Substitutions in a minibinder against a heavy-metal-associated domain

The starting design was a 71-residue helical minibinder, which laid its second and third helices against a heavy-metal-associated domain-containing protein from an Acidobacteriota bacterium. All structures and outcomes described here came from computation, not from measurement.

Target: MSEQIHLTVTGMTCGGCERAVARALQRLDGVTAVQASHEAERVDVTREGDVPDRATIVAAIETLGYVVPAHTDAG

Starting design: SLEALLESLAREMEEILRTKPKEEARRELEELYADNVEEVLGMRISEEEVRSAARRMKGWMDESVAILAAQ

Binder helix 2 ran along the target helix carrying G16, A20, R23 and R27. Binder E30 and Y33 covered the end near target C14, V37 and L41 met small alanines, and D35 and E38 formed salt bridges with target R23. Helix 3 placed A54 against target L64, while K58, D62, M61 and V65 met the target loop from G11 to C14.

1. Binding of the E30N/E38Y mutant was predicted to fall below that of the starting design. N30 covered target C14, G15 and G16 as the glutamate had. Y38 still lay against target R23 but could not form the salt bridge, a plausible source of the loss.

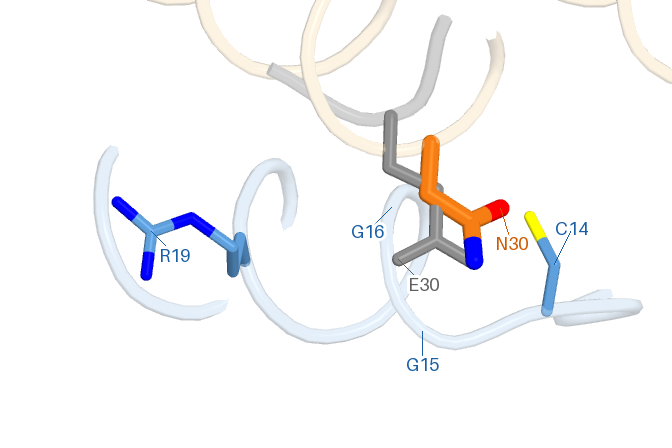
E30N beside target C14, G15, G16 and R19, with the old side chain gray, the new one orange and target residues blue. Throughout, dashed lines are the polar contacts of just the one model drawn; the discussion ignores those that don't recur across predictions.

2. The binder was changed by E30W/K58L, and severe impairment was predicted. No reliable pose emerged. Leucine could not replace the hydrogen bond from K58 to the target G11 backbone, and tryptophan may have been too bulky beside target C14 to G16.

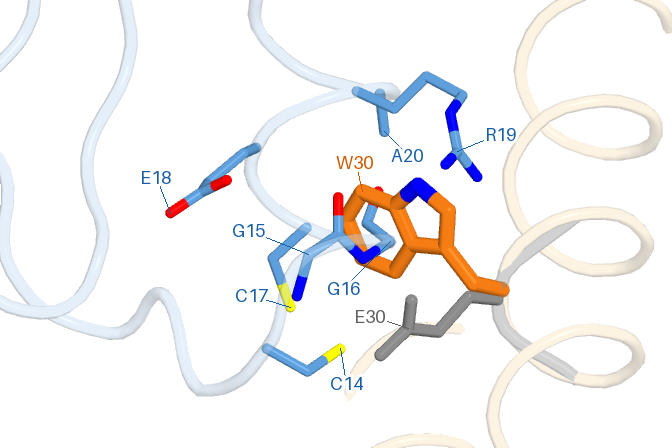
E30W laid onto the earlier pose, near target C14 to A20.

3. The modelled grip of A54M/D62N loosened. M54 reached target T63 as well as L64, and N62 kept the hydrogen bond to target T13. However, binder E30 and Y33 lost contact with the target cysteines, and K58 switched its hydrogen bond from target G11 to G65. The longer methionine may have nudged the binder out of place.

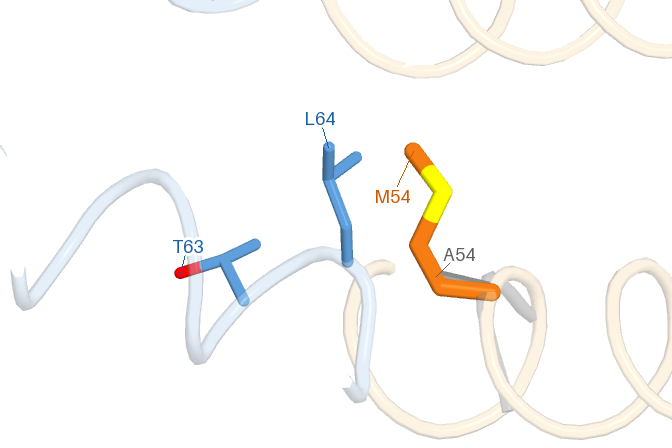
A54M beside target T63 and L64.

4. E30S/L41D was predicted to perform far worse than the starting design, and could not be placed with confidence. Serine offered less cover for target C14 to G16. Aspartate put a charge where leucine had rested on target A24 and R27, probably a poor exchange.

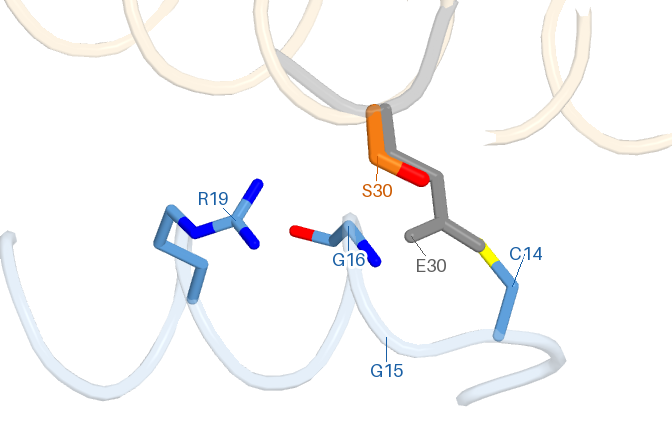
E30S laid onto the earlier pose, near target C14, G15, G16 and R19.

5. E30L/D62L left a much weaker binder in the prediction, again without a dependable pose. Both acids became hydrophobic, and leucine could not make the hydrogen bond from D62 to target T13. Either substitution could have been responsible.

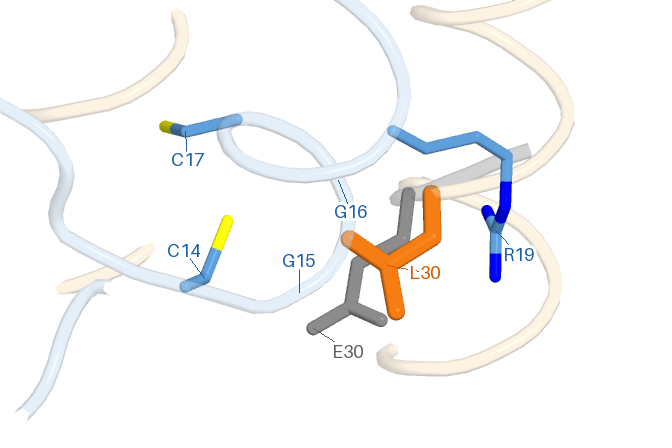
E30L laid onto the earlier pose, near target C14 to C17 and R19.

6. For E30Y/R51T, computed binding showed a loss against the starting design. Y30 covered the same three target residues as E30, and position 51 only grazed target T63 before and after. Binder Y33 lost contact with target C17, but the contacts offered no clear explanation.

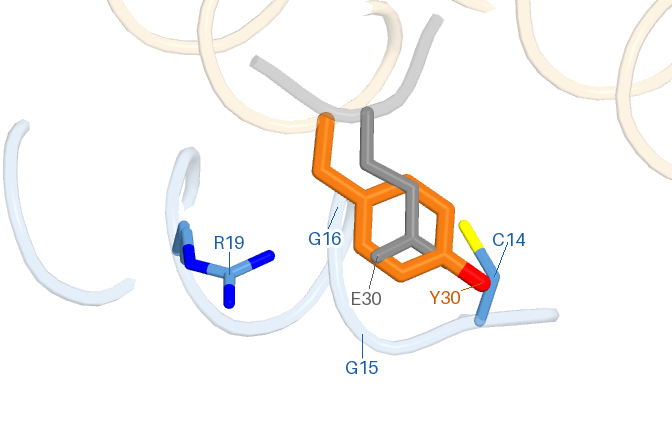
E30Y beside target C14, G15, G16 and R19.

7. With R27E/S52E, predicted binding was enhanced, and this mutant became the current lead. Binder E27 only brushed target R19, and E52 made no steady contact. Nearby, binder E31 gained a salt bridge to target R19 and A34 a backbone hydrogen bond to target R23, although Y33 left target C17. Replacing a positive charge with a negative one near these arginines may have helped indirectly.

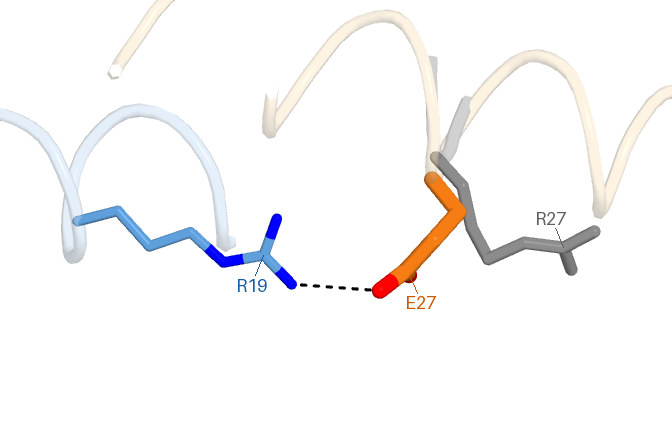
Binder R27E beside target R19.

8. The predicted hold of L41T/A54I was much looser than that of the current lead. L41 had rested on target A24 and R27, hydrogen bonding to the latter through its backbone, whereas the shorter threonine hardly reached the target. I54 kept contact with target L64, but binder V37 lost it. New polar contacts from binder E38 and K58 apparently did not compensate for the poorer packing.

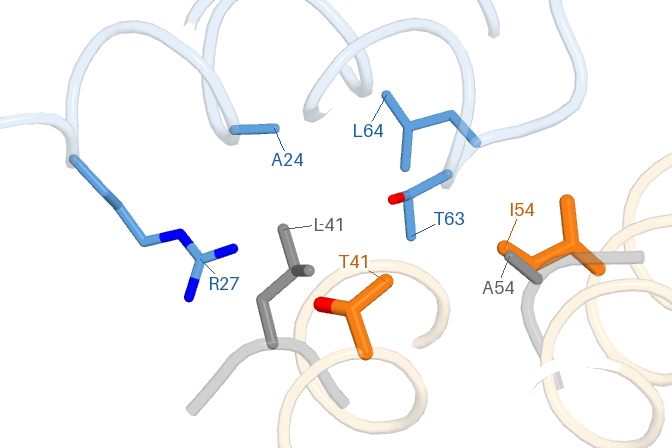
L41T/A54I near target A24, R27, T63 and L64.

9. A34N/E38Y performed far worse than the current lead in the model. A34 had sat against target R19 and R23, but N34 lay over G16 and C17 and hydrogen bonded to target Y66. Y38 lay against both arginines. The salt bridges from binder E31, D35 and E38 all disappeared, suggesting that helix 2 had slipped away from its charge partners.

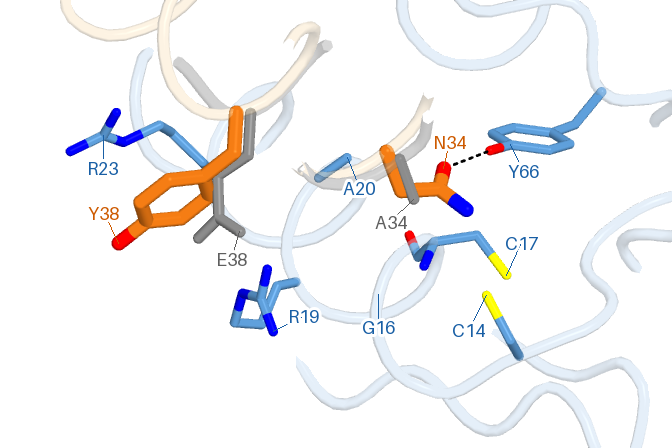
A34N/E38Y, with the old binder laid onto the new pose, near target G16, C17, R19, R23 and Y66.

10. A34Y/M61F made for a much weaker predicted binder. F61 touched target C14 as methionine had. Y34 met target R19 and A20 but lost the backbone hydrogen bond to R23, while binder E30 came off target G15 and G16, and Y33 off A20. A ring in place of a methyl group may have wedged the helices apart.

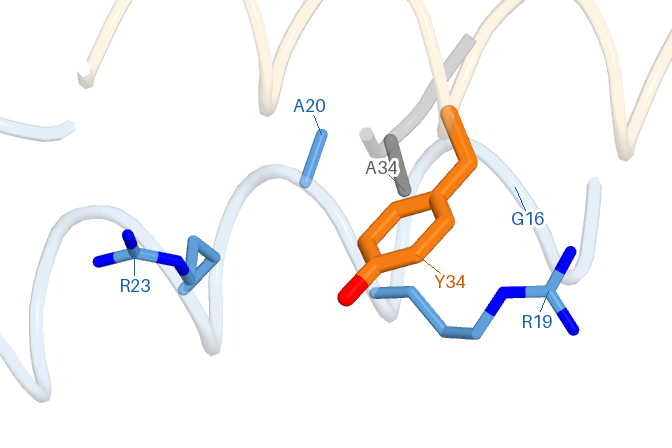
A34Y beside target G16, R19, A20 and R23.

11. Modelled binding of D35V/A54E showed a large loss relative to the current lead. V35 gave up the salt bridge to target R23, and E54 exchanged packing on target L64 for a hydrogen bond to Y66. The pose shifted, and binder A34 and L41 lost their backbone hydrogen bonds. A carboxylate probably suited the hydrophobic spot at L64 poorly.

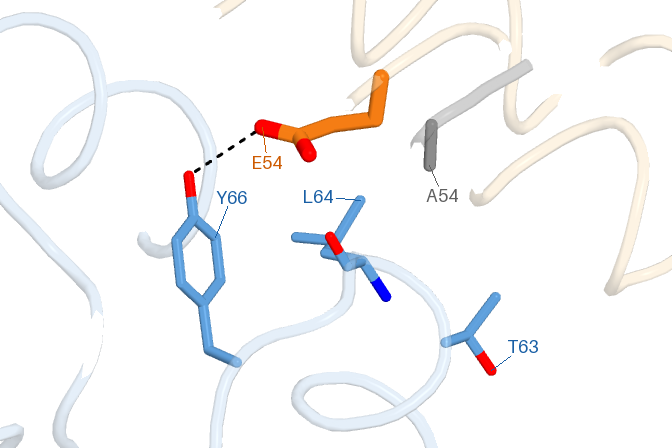
A54E near target T63, L64 and Y66.

12. After Y33K/R51E, the prediction was for heavy impairment, with no trustworthy pose. Y33 had covered target G16 and A20 and hydrogen bonded to Y66, a combination that a flexible, charged lysine was unlikely to reproduce. R51 had only grazed target E62 and T63, though a glutamate there might have been repelled by E62.

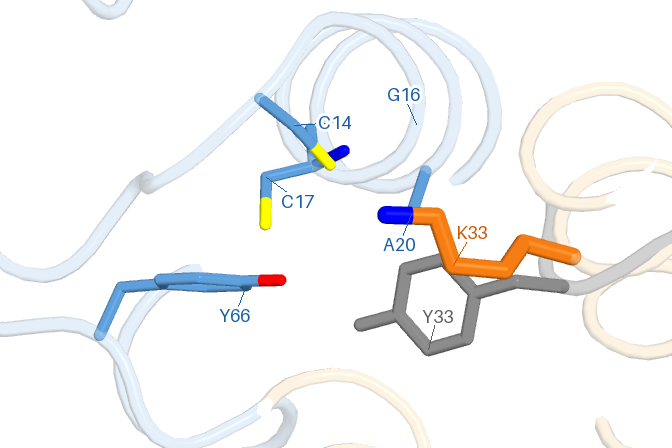
Y33K laid onto the earlier pose, near target G16, A20 and Y66.

13. The computed grip of E30Y/D35R tightened, making it the current lead. Y30 gave up a hydrogen bond to the target G15 backbone but extended its packing to R19, while R35 lost the salt bridge and scarcely touched target R23. Binder A34, L41 and M61 gained contact with target A20, L64 and G16, respectively. That packing may have outweighed the lost polar contacts. E30Y had also been part of the weaker mutant 6, so its value may depend on the accompanying residues.

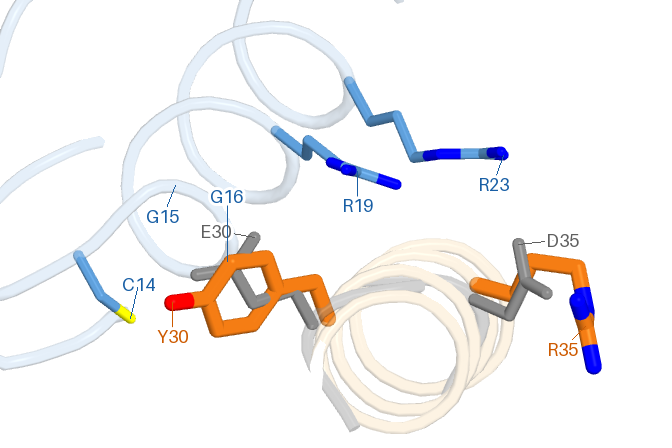
E30Y/D35R near target C14, G15, G16, R19 and R23.

14. V37Y/L41W was predicted to perform far worse than the current lead, and found no convincing pose. V37 and L41 had fitted against target A20, A24 and L64. Two large aromatics probably overfilled that space.

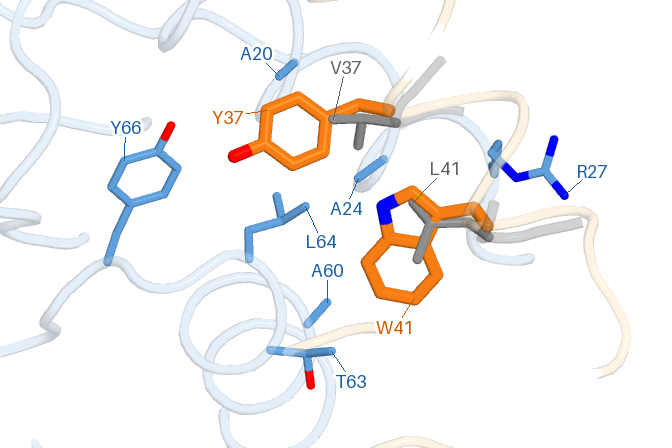
V37Y/L41W near target A20, A24, R27 and L64.

15. E3R/G42N gave a stronger predicted binder, which became the current lead. Position 3, on helix 1, made no steady target contact in either form. G42 had only grazed target R27, whereas N42 hydrogen bonded to it. That bond was the likelier explanation, though the two substitutions were not tested separately.

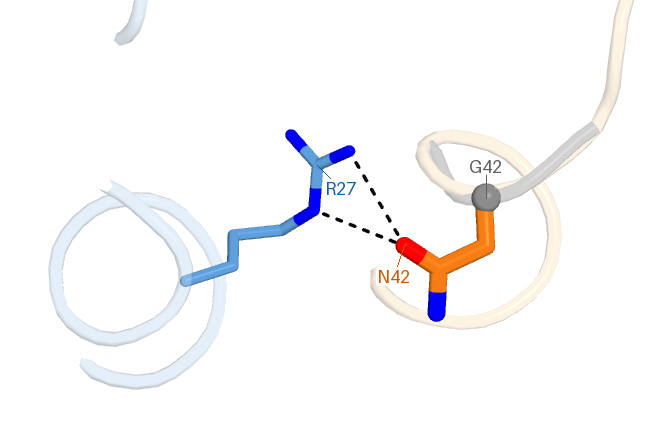
G42N beside target R27.

16. For Y30E/R35D, the prediction was a large loss of binding against the current lead. Restoring the two acids recovered the hydrogen bond to target G15 and the salt bridge to R23. However, position 30 no longer reached target R19, binder A34 left A20, and binder E47 and V50 lost target T63. This supported Y30 and R35 as a pair, without separating their contributions.

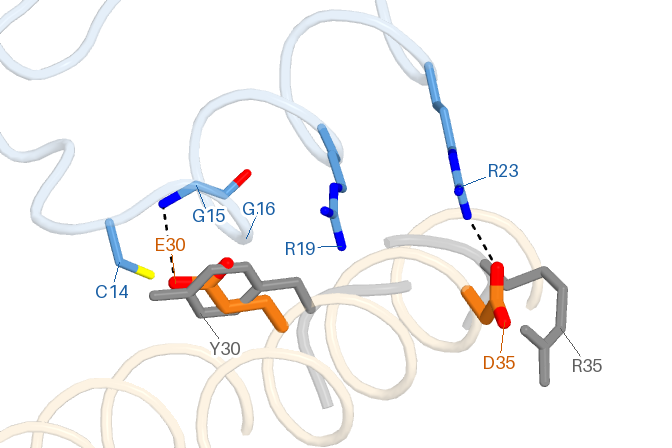
Y30E/R35D near target C14, G15, G16, R19 and R23.

The best design was mutant 15, carrying E3R/R27E/E30Y/D35R/G42N/S52E. It had a confidently modelled interface and was predicted to bind far better than the start.

Final design: SLRALLESLAREMEEILRTKPKEEAREELYELYARNVEEVLNMRISEEEVREAARRMKGWMDESVAILAAQ

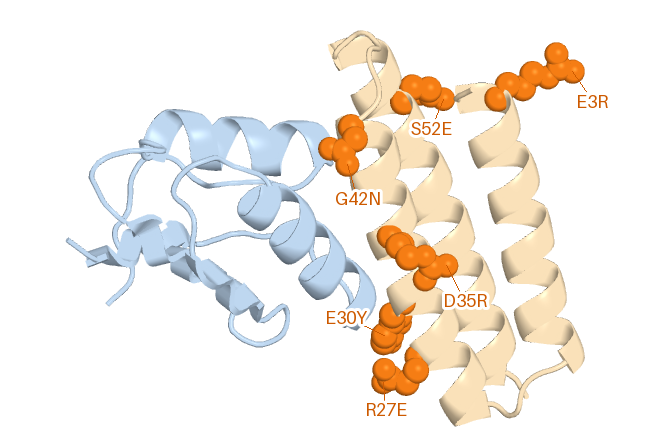
The whole final complex, with the target pale blue, the binder pale orange and side chains that differ from the start as orange spheres.

Since every mutant carried two substitutions, preferences at single positions remain inferences. The predictions favored a closely seated helix 2, with binder Y30 over target C14 to G16 and R19, and Y33 covering target G16 and A20 while hydrogen bonding to Y66. They favored alanine at binder positions 34 and 54, and moderate aliphatic side chains, V37 and L41, against target A20, A24 and L64.

Around that core, the best model paired binder glutamates 27, 31 and 38 with target R19 and R23, and binder N42 with target R27. On helix 3, E47, V50 and R51 held target T63, K58 lay on target Y66, and M61 covered target C14 and G16. Not every salt bridge was worth keeping, since Y30 with R35 was preferred to the two original acids. The predictions argued against larger residues at binder positions 34, 37 and 54, polar or bulky replacements for L41, and giving up Y33 or E38.